The surface this binder covers on the heme-degrading monooxygenase IsdG, from the Terrabacteria group, is built from helices, strands and their connecting loops, with hydrophobic and charged side chains lying close together. The binder is an antibody Fv. All structures and binding effects described here come from computation rather than experiment.

Target sequence: MSVVKINAISVPEGAGPELEKRFAARKHAVDQEPGFEGFQLLRPTAGEDRYFVVTTWASEEDFQRWRDGRMPAAHAAEQGGRPAPVATGADLLEFEVVDLG

Starting design: VH: QVQLQESGPGLVKPSQTLSLTCSFSGFNLNNMNVIAGWIRQPSGKGLEWLAHIGANGSANYNPSLKSRLTISKDTSKNQVSLKITSVTAADTAVYFCAREHPYLDVIESWGQGTLVTVSS VL: DIQMTQSTSSLSASVGDRVTITCRASQSIDSDLNWYQQKPGKAVKLLIYWAKYLHSGVPSRFSGSGSGTDYTLTISSLQQEDFATYFCQQSYSDYRTFGQGTKLEIK

The predicted pose of the binder on its target:
């Protein structure tokens, strides 16, 4: 069952474009991550003031394997310096993707 | 709130290995990637960054100290540890545990620090 | 290795003064520069990141500027609680480097 992990980032007023620029300069280094399915950076427009880093994984087990050090750090860095999709406890939102048929 | 608490030996003899542990409270390392690290400050001197360890266990080290440093993470104990081999009096310092923001590249949380003295 | 230099180790000032603290990198660091405040007995505080963005809860009298190799922290009207040691720190590399610190003291 696919899972979605969202890291909410609080940025100071006016720092949003700089955050987006820094993410744009970082290549997504996940082609070789087992079970990784996608990455999005979401800009808040209404109802939420924080940016969301959204990662999708084929399973909770694939996410946990990556989190706990299954992939070599040197391999991830070699692929363009994309920061690992990482969330902190207070700002991590976790979801299962429901199969609606 | 996230809290970081250092634990260390207080006193270490020269040539021994210094071992430090940082305990986290306010969240669980098992559920999260954490970029955590160590900074030290000798008495009356500046801050010296030592190492950090990130999401997939990747670690980066201060280049001038790298051969003597090992950082590790134990998510079952909610702890990050640092070892410094072959210590000398120059390793006497207050040692801080710190948490780095994975996307902002800043040190956002610091522990209170623990003094380690290297003395014969 | 990237070295960070704060050429002034201590600075005396009075409440109400405008104070500027400088930091120089040994190479261009593309504004990957942070400022921290240290007081005895207190946790170290993040003030400014990415050279100029104020961390949440930091008073607006603090500001940062600079680019390339040269960066400054400015306190526009010094308050009693601002007497502390200030450190710059680069995050351009995969390791981190601090400046030596600048101690701000009451004149």
């Amino acid at each position: 069952m696919s899972v979605v992990k969202i890291n909410a980032i609080s940025v100071p007023e006016g720092a949003g474009p700089e955050l987006e620029k820094r993410f744009a300069a970082r290549k997504h280094a996940v082609d070789q991550e087992p079970g990784f399915e996608g990455f999005q950076l979401l800009r808040p427009t209404a109802g939420e003031d924080r940016y969301f880093v959204v990662t999708t994984w084929a399973s909770e087990e694939d996410f946990q394997r990556w989190r706990d050090g299954r992939m070599p750090a040197a391999h991830a860095a070699e692929q363009g310096g994309r920061p690992a999709p990482v969330a902190t406890g207070a700002d991590l939102l976790e979801f299962e993707v429901v199969d609606l048929g | 709130q996230v809290q970081l608490q250092e634990s260390g030996p207080g006193l270490v003899k020269p040539s021994q290995t210094l071992s430090l542990t940082c305990s986290f409270s306010g969240f669980n390392l098992n559920n999260m990637n954490v970029i955590a690290g160590w900074i030290r400050q000798p008495s009356g001197k500046g801050l010296e960054w030592l190492a950090h360890i990130g999401a997939n266990g990747s670690a980066n080290y201060n280049p001038s100290l790298k051969s003597r440093l090992t950082i590790s993470k134990d998510t079952s104990k909610n702890q990050v540890s640092l070892k410094i081999t072959s210590v000398t009096a120059a390793d006497t310092a207050v040692y801080f545990c710190a948490r780095e923001h994975p996307y902002l590249d800043v040190i956002e949380s610091w522990g209170q620090g623990t003094l380690v003295t290297v003395s014969s | 290795d990237i070295q960070m230099t704060q050429s002034t180790s201590s600075l005396s000032a009075s409440v109400g003064d405008r104070v500027t603290i400088t930091c120089r990198a040994s190479q261009s660091i593309d504004s990957d520069l942070n400022w921290y405040q240290q007081k005895p007995g207190k946790a170290v505080k993040l003030l400014i990141y990415w050279a100029k963005y104020l961390h949440s809860g930091v008073p607006s009298r603090f500001s940062g500027s600079g680019s390339g190799t040269d960066y400054t922290l400015t306190i526009s009207s010094l308050q009693q609680e601002d007497f502390a040691t200030y450190f710059c720190q680069q995050s351009y590399s995969d390791y981190r480097t601090f400046g030596q610190g600048t101690k701000l003291e009451i004149k």

Binder residues are marked HC or LC for the heavy or light chain, and unmarked residues belong to the target. Numbering is sequential along each chain and follows no antibody scheme.

At the start, HC Tyr103 in CDR-H3 lies against Asn7, Ile9, Phe23 and Val53, while HC His101 and HC Leu104 also meet Ile9. HC Asp105 forms a salt bridge with Arg26, and LC Asp32 with Arg22.

Round 1 pairs HC M32R with LC W50A. HC Met32 touches Leu92, and LC Trp50 covers Glu18, Leu19 and Arg22. For this variant, predicted affinity falls sharply, so the starting design remains the running best. No reliable pose emerges from which to read new contacts. Placing a charge beside a leucine and removing a broad ring could each be costly, but their effects cannot be separated.

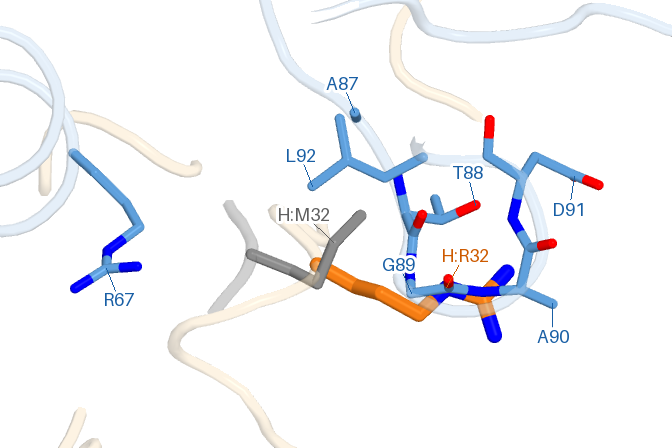
HC M32R is overlaid on the earlier pose near Asp91 and Leu92, with the old side chain gray, the new one orange and target residues blue. The close-ups each come from a single predicted structure, whose polar contacts are dashed; only those that persist from model to model count as bonds in the text.

Round 2 makes HC G57Y in CDR-H2, where glycine has no lasting target contact. Modelled binding improves, and the edit is kept. The tyrosine reaches Asp68 and Met71, probably helping by covering unused surface. Hydrogen bonds also appear from HC Asn33 to Asn7 and from the HC Tyr103 backbone to Arg26.

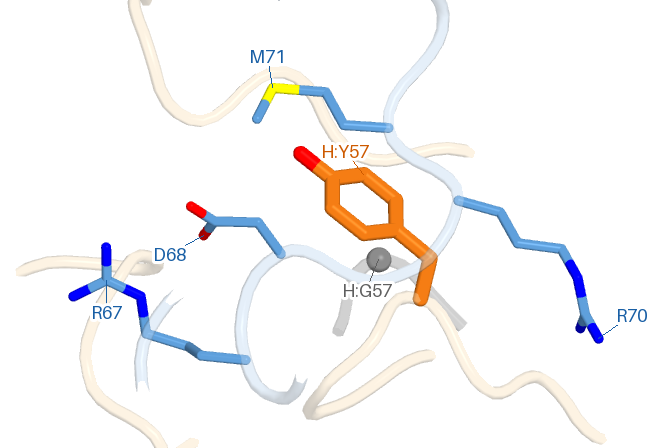
HC G57Y is shown with Asp68, Arg70 and Met71.

Round 3 combines HC M32P and LC Y53W. In the running best, the methionine meets Phe63, Trp66 and Leu92, and the tyrosine meets Pro12, Ala15 and Glu18. The pair is predicted to favor complex formation and is carried forward. Proline keeps the same partners, tryptophan trades Glu18 for Gly14, and HC Asn31 leaves Leu92. A stiffer CDR-H1 or a wider ring over small target residues could explain the gain.

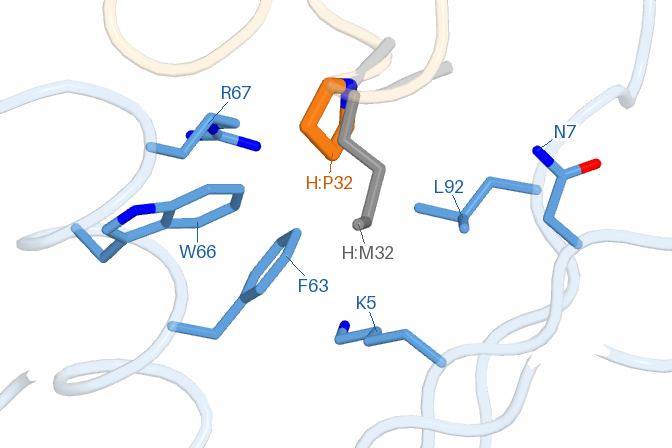
HC M32P is shown with Phe63, Trp66 and Leu92.

For round 4, consider HC R99K, at a CDR-H3 position that does not consistently reach the target. Computed affinity is neither raised nor lowered, and the edit is dropped. Lysine also stays clear of the target and preserves the charge, which may be why little changes.

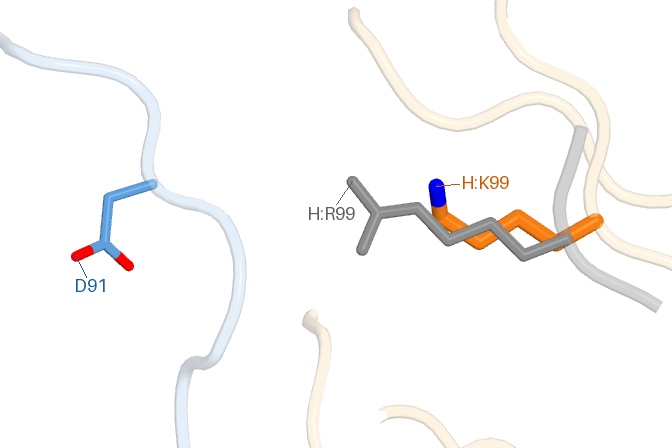
HC R99K is shown with Asp91.

Round 5 brings HC A55V and LC S31T. The alanine rests on Trp66, and the serine backbone hydrogen-bonds to Arg22. Predicted affinity stays about level, so neither edit is kept. Valine extends to Arg67 and threonine adds a hydrogen bond to Arg22, apparently with little net benefit.

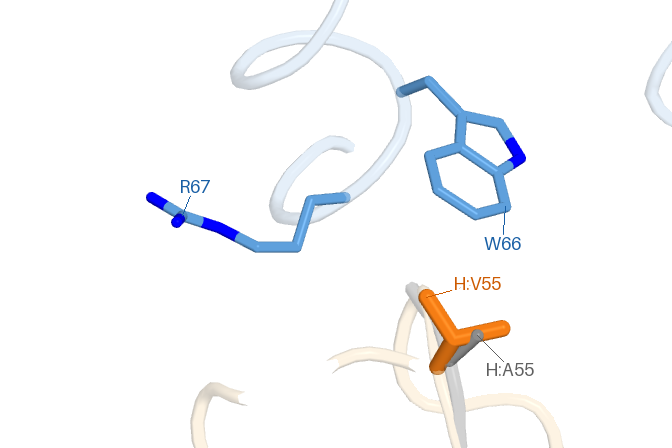
HC A55V is shown with Trp66 and Arg67.

Round 6 tries HC F27N/N33L/Y57W with LC W53Y. HC Phe27 grazes Ala87, Thr88 and Asp91, HC Asn33 touches Asn7, and HC Tyr57 now lies on Arg70, Met71 and Pro72. LC Trp53 covers Pro12, Gly14 and Ala15. Modelled binding is impaired, and the set is discarded. HC Asn27 brushes only Ala87, HC Leu33 keeps Asn7, HC Trp57 adds Asp68 and His75, and LC Tyr53 exchanges Gly14 for Glu18. The HC Tyr103 backbone loses its bond to Arg26. That loss or the smaller LC ring may contribute, though no edit is isolated.

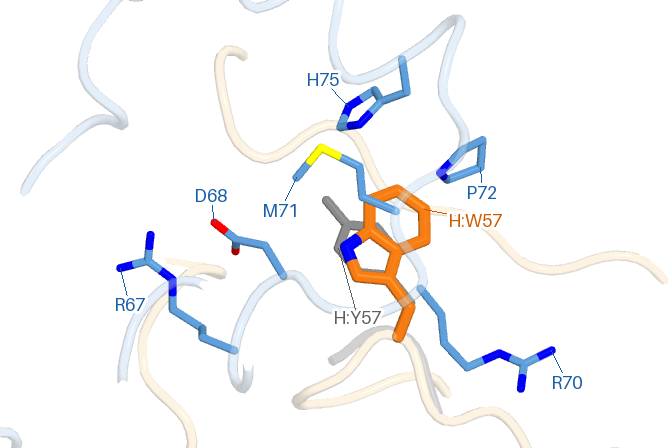
HC Y57W is shown with Asp68, Arg70, Met71, Pro72 and His75.

Round 7 makes HC N30L, where asparagine leans on Arg67. The edit is predicted to leave complex formation essentially unaffected and is not kept. Leucine still meets Arg67, as HC Pro32 now does, suggesting that this contact needs no amide.

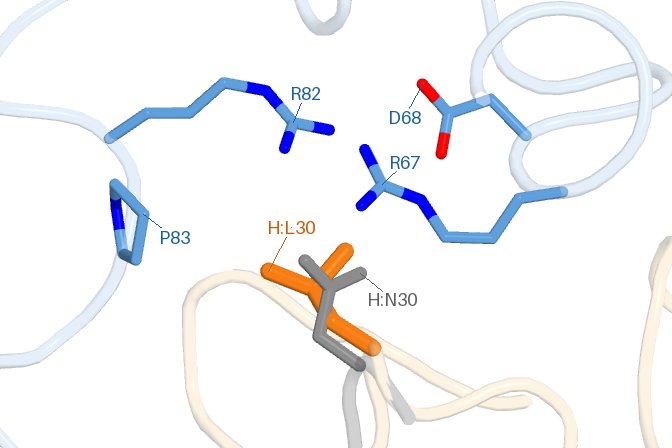
HC N30L is shown with Arg67 and Asp68.

In round 8, take HC N33A with LC Y95H. The asparagine touches Asn7, while the tyrosine has no regular target partner. Expected affinity hardly moves, and the running best stands. Alanine retains Asn7 and histidine remains disengaged. HC Asn31 gains a hydrogen bond to Asn7 while HC Pro32 loses Leu92, changes that may cancel.

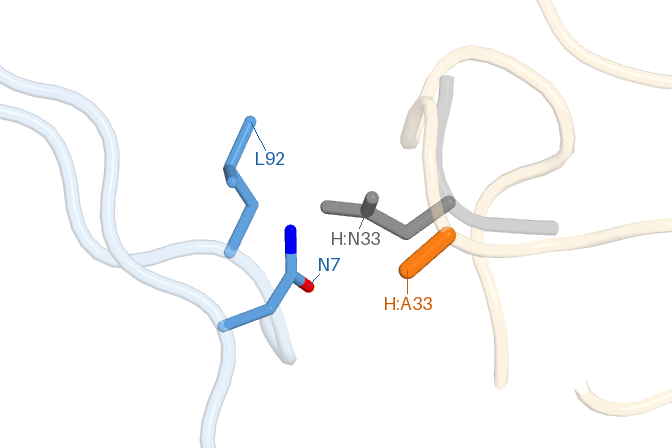
HC N33A is shown with Asn7 and Leu92.

Round 9 makes HC N33A/A55V/S58E/P102K. The asparagine touches Asn7 and the alanine Trp66, while the serine skims Arg70 and the proline Arg26. Predicted affinity rises, and all four edits enter the running best. HC Ala33 keeps Asn7, HC Val55 adds Arg67, HC Glu58 has no settled contact, and HC Lys102 only skims Arg26. HC Asn31 again bonds to Asn7, while HC Thr75 loses a hydrogen bond to Gln79. Since HC N33A and HC A55V each appeared in level variants, the gain may come from the other edits or from the combination. The contacts do not settle which.

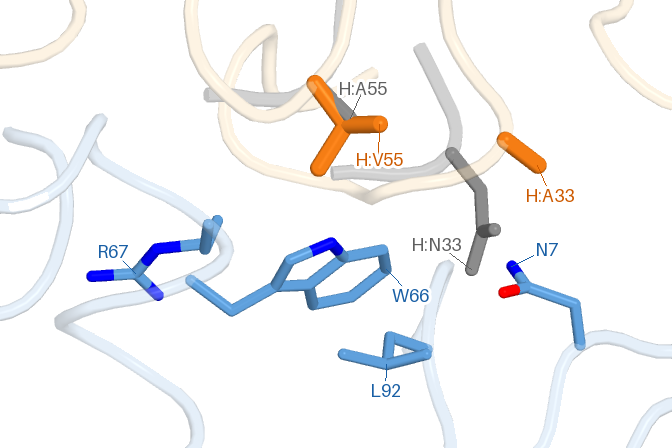
HC N33A/A55V is shown with Asn7, Trp66, Arg67 and Leu92.

Round 10 tries LC H55Q in CDR-L2, where histidine makes no persistent target contact. Modelled binding is preserved, and the edit is set aside. Glutamine finds no partner either, as might be expected outside the interface.

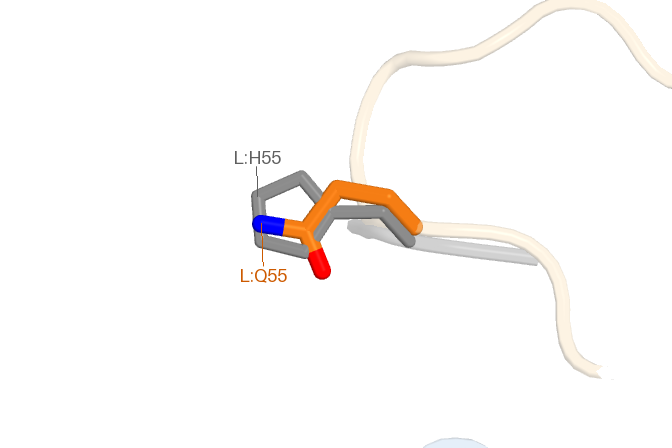
LC H55Q is shown with no target residue near enough to draw.

Round 11 tests LC S31T alone, at the serine whose backbone bonds to Arg22. In the prediction, complex formation seems unaffected, so serine stays. Threonine keeps that bond and again adds its own to Arg22, which may merely replace a bond to water.

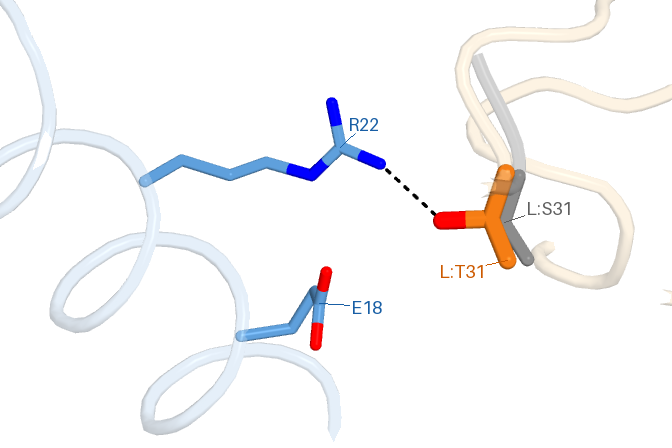
LC S31T is shown with Glu18 and Arg22.

For round 12, consider LC W50Y, at the tryptophan spanning Glu18, Leu19 and Arg22. Computed affinity is lowered, and tryptophan is retained. Tyrosine misses Leu19, and hydrogen bonds vanish between LC Ser31 and Arg22 and between HC Asn56 and Gly69, although HC Asp105 gains a salt bridge to Arg22. The larger indole probably fits this helix better, reaching the leucine and perhaps holding the arginine in position.

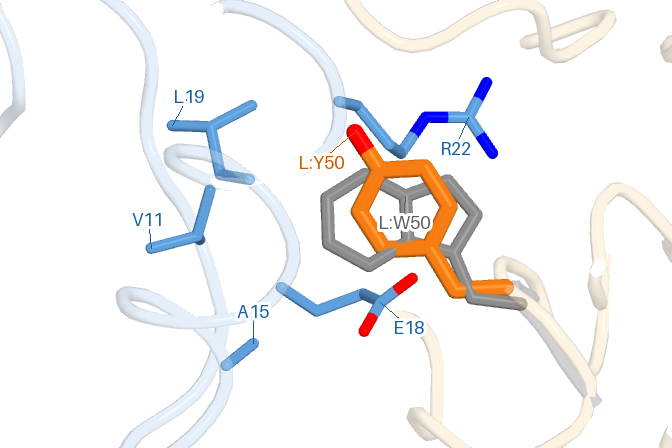
LC W50Y is shown with Glu18, Leu19 and Arg22.

Round 13 makes HC G26T/N31H/V55M/Y57N. HC Gly26 grazes Thr88 and Asp91, and HC Asn31 hydrogen-bonds to Asn7 and the Asp91 backbone. HC Val55 meets Trp66 and Arg67, and HC Tyr57 rests on Asp68. Predicted affinity falls, and the running best is unchanged. HC Thr26 brushes Val86, Ala87 and Thr88, HC His31 gives up the hydrogen bonds for contact with Leu92, HC Met55 keeps the same partners, and HC Asn57 scarcely reaches Asp68 and Gly69. HC Ala33 also loses Asn7, and HC Asn56 trades its Gly69 bond for a backbone bond with Trp66. The lost HC Asn31 bonds and HC Tyr57 ring are plausible causes, though neither is tested alone.

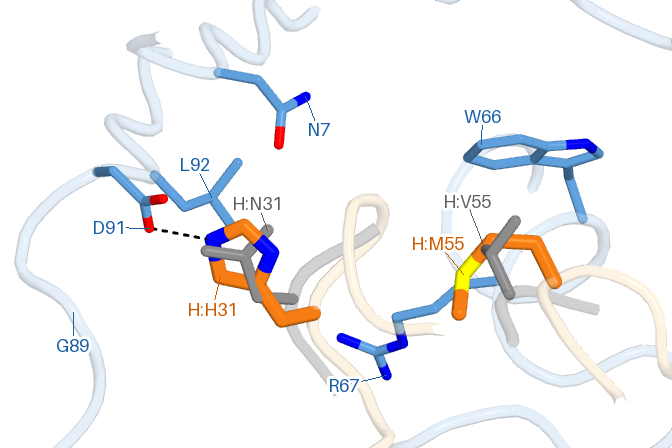
HC N31H/V55M is shown with Asn7, Trp66, Arg67, Asp91 and Leu92.

Round 14 tries HC N30G, removing the side chain that lies against Arg67. Modelled binding holds about steady, and the edit is not adopted. Glycine makes only glancing contact with the arginine, so this packing probably contributes little.

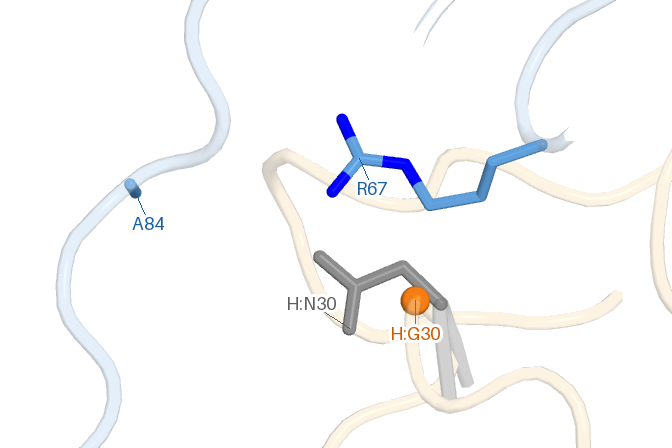
HC N30G is shown with Arg67 and Ala84.

Round 15 makes HC N28S/K102H. The asparagine lightly touches Ala84, Val86 and Ala87, and the lysine skims Arg26. The pair is predicted to leave complex formation much as it is and is dropped. Serine brushes only Ala87, while the histidine backbone bonds to Arg26. Both side chains appear peripheral.

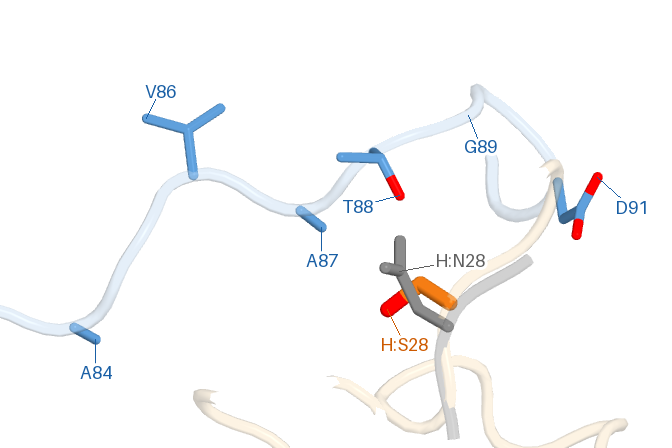
HC N28S is shown with Ala84, Val86 and Ala87.

In round 16, take LC S31A, where serine bonds to Arg22 through its backbone. Expected affinity is neither raised nor lowered, and serine remains. Alanine makes the same bond, suggesting that the hydroxyl is dispensable.

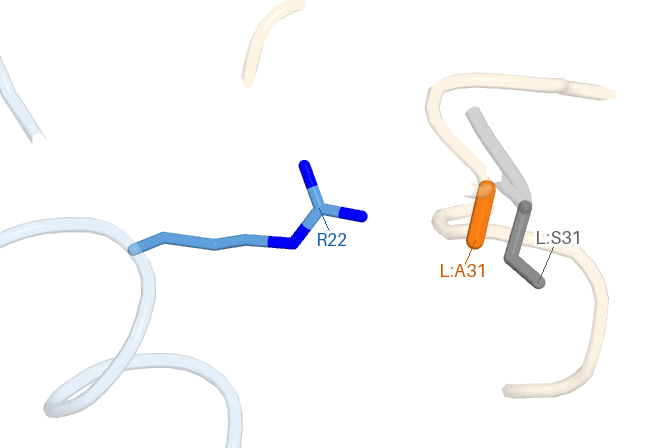
LC S31A is shown with Arg22.

Round 17 tries HC K102Y, at the lysine that just reaches Arg26. Predicted affinity stays level, and lysine is retained. Like histidine, tyrosine bonds to Arg26 through its backbone, an interaction that seems to add little.

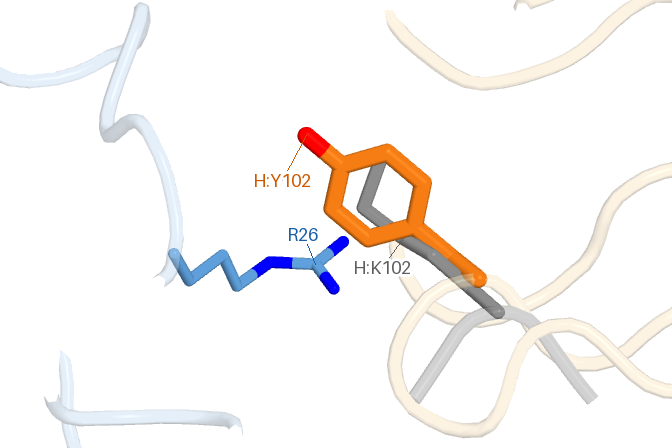
HC K102Y is shown with Arg26.

The overall best is the design from round 9, which carries HC M32P/N33A/A55V/G57Y/S58E/P102K and LC Y53W. It is predicted to bind far better than the start, and its interface is modelled with confidence.

Final design: VH: QVQLQESGPGLVKPSQTLSLTCSFSGFNLNNPAVIAGWIRQPSGKGLEWLAHIGVNYEANYNPSLKSRLTISKDTSKNQVSLKITSVTAADTAVYFCAREHKYLDVIESWGQGTLVTVSS VL: DIQMTQSTSSLSASVGDRVTITCRASQSIDSDLNWYQQKPGKAVKLLIYWAKWLHSGVPSRFSGSGSGTDYTLTISSLQQEDFATYFCQQSYSDYRTFGQGTKLEIK

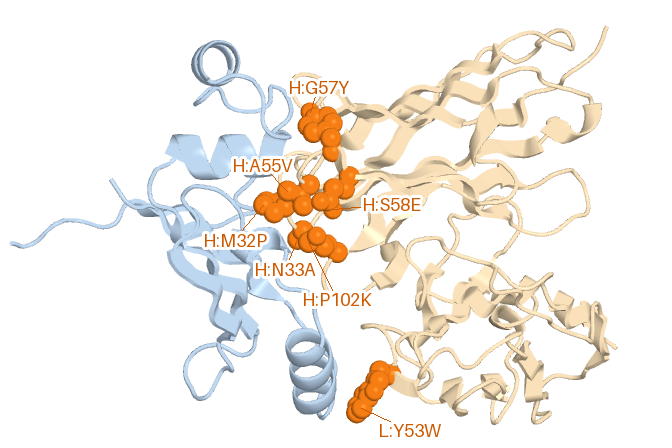
The final complex is shown with the target pale blue, the binder pale orange and side chains that differ from the start as orange spheres.

For this target, the predictions favor broad aromatic side chains at separate patches. The clearest cases are LC Trp50 across Glu18, Leu19 and Arg22, and HC Tyr57 near Asp68. LC Trp53 over Pro12, Gly14 and Ala15, and nonpolar HC Pro32 against Phe63, Trp66 and Leu92, are supported as a pair. HC Ala33, HC Val55, HC Glu58 and HC Lys102 are likewise favored only as a group.

The modelled interface also relies on HC His101, HC Tyr103 and HC Leu104 around Ile9, acidic LC Asp32 opposite Arg22, and HC Asn56 bonding to the target backbone, though none of these is varied. A small amide at HC position 31 appears to suit Asn7 and the Asp91 backbone, while HC positions 30 and 102 and LC position 31 accept several side chains.

The predictions argue against shrinking LC Trp50, even to tyrosine. On the weaker evidence of combined edits, they also discourage arginine at HC position 32 and replacing HC Asn31 or HC Tyr57. Extra hydrogen bonds to Arg22 or Arg26 are not in themselves enough to raise predicted affinity.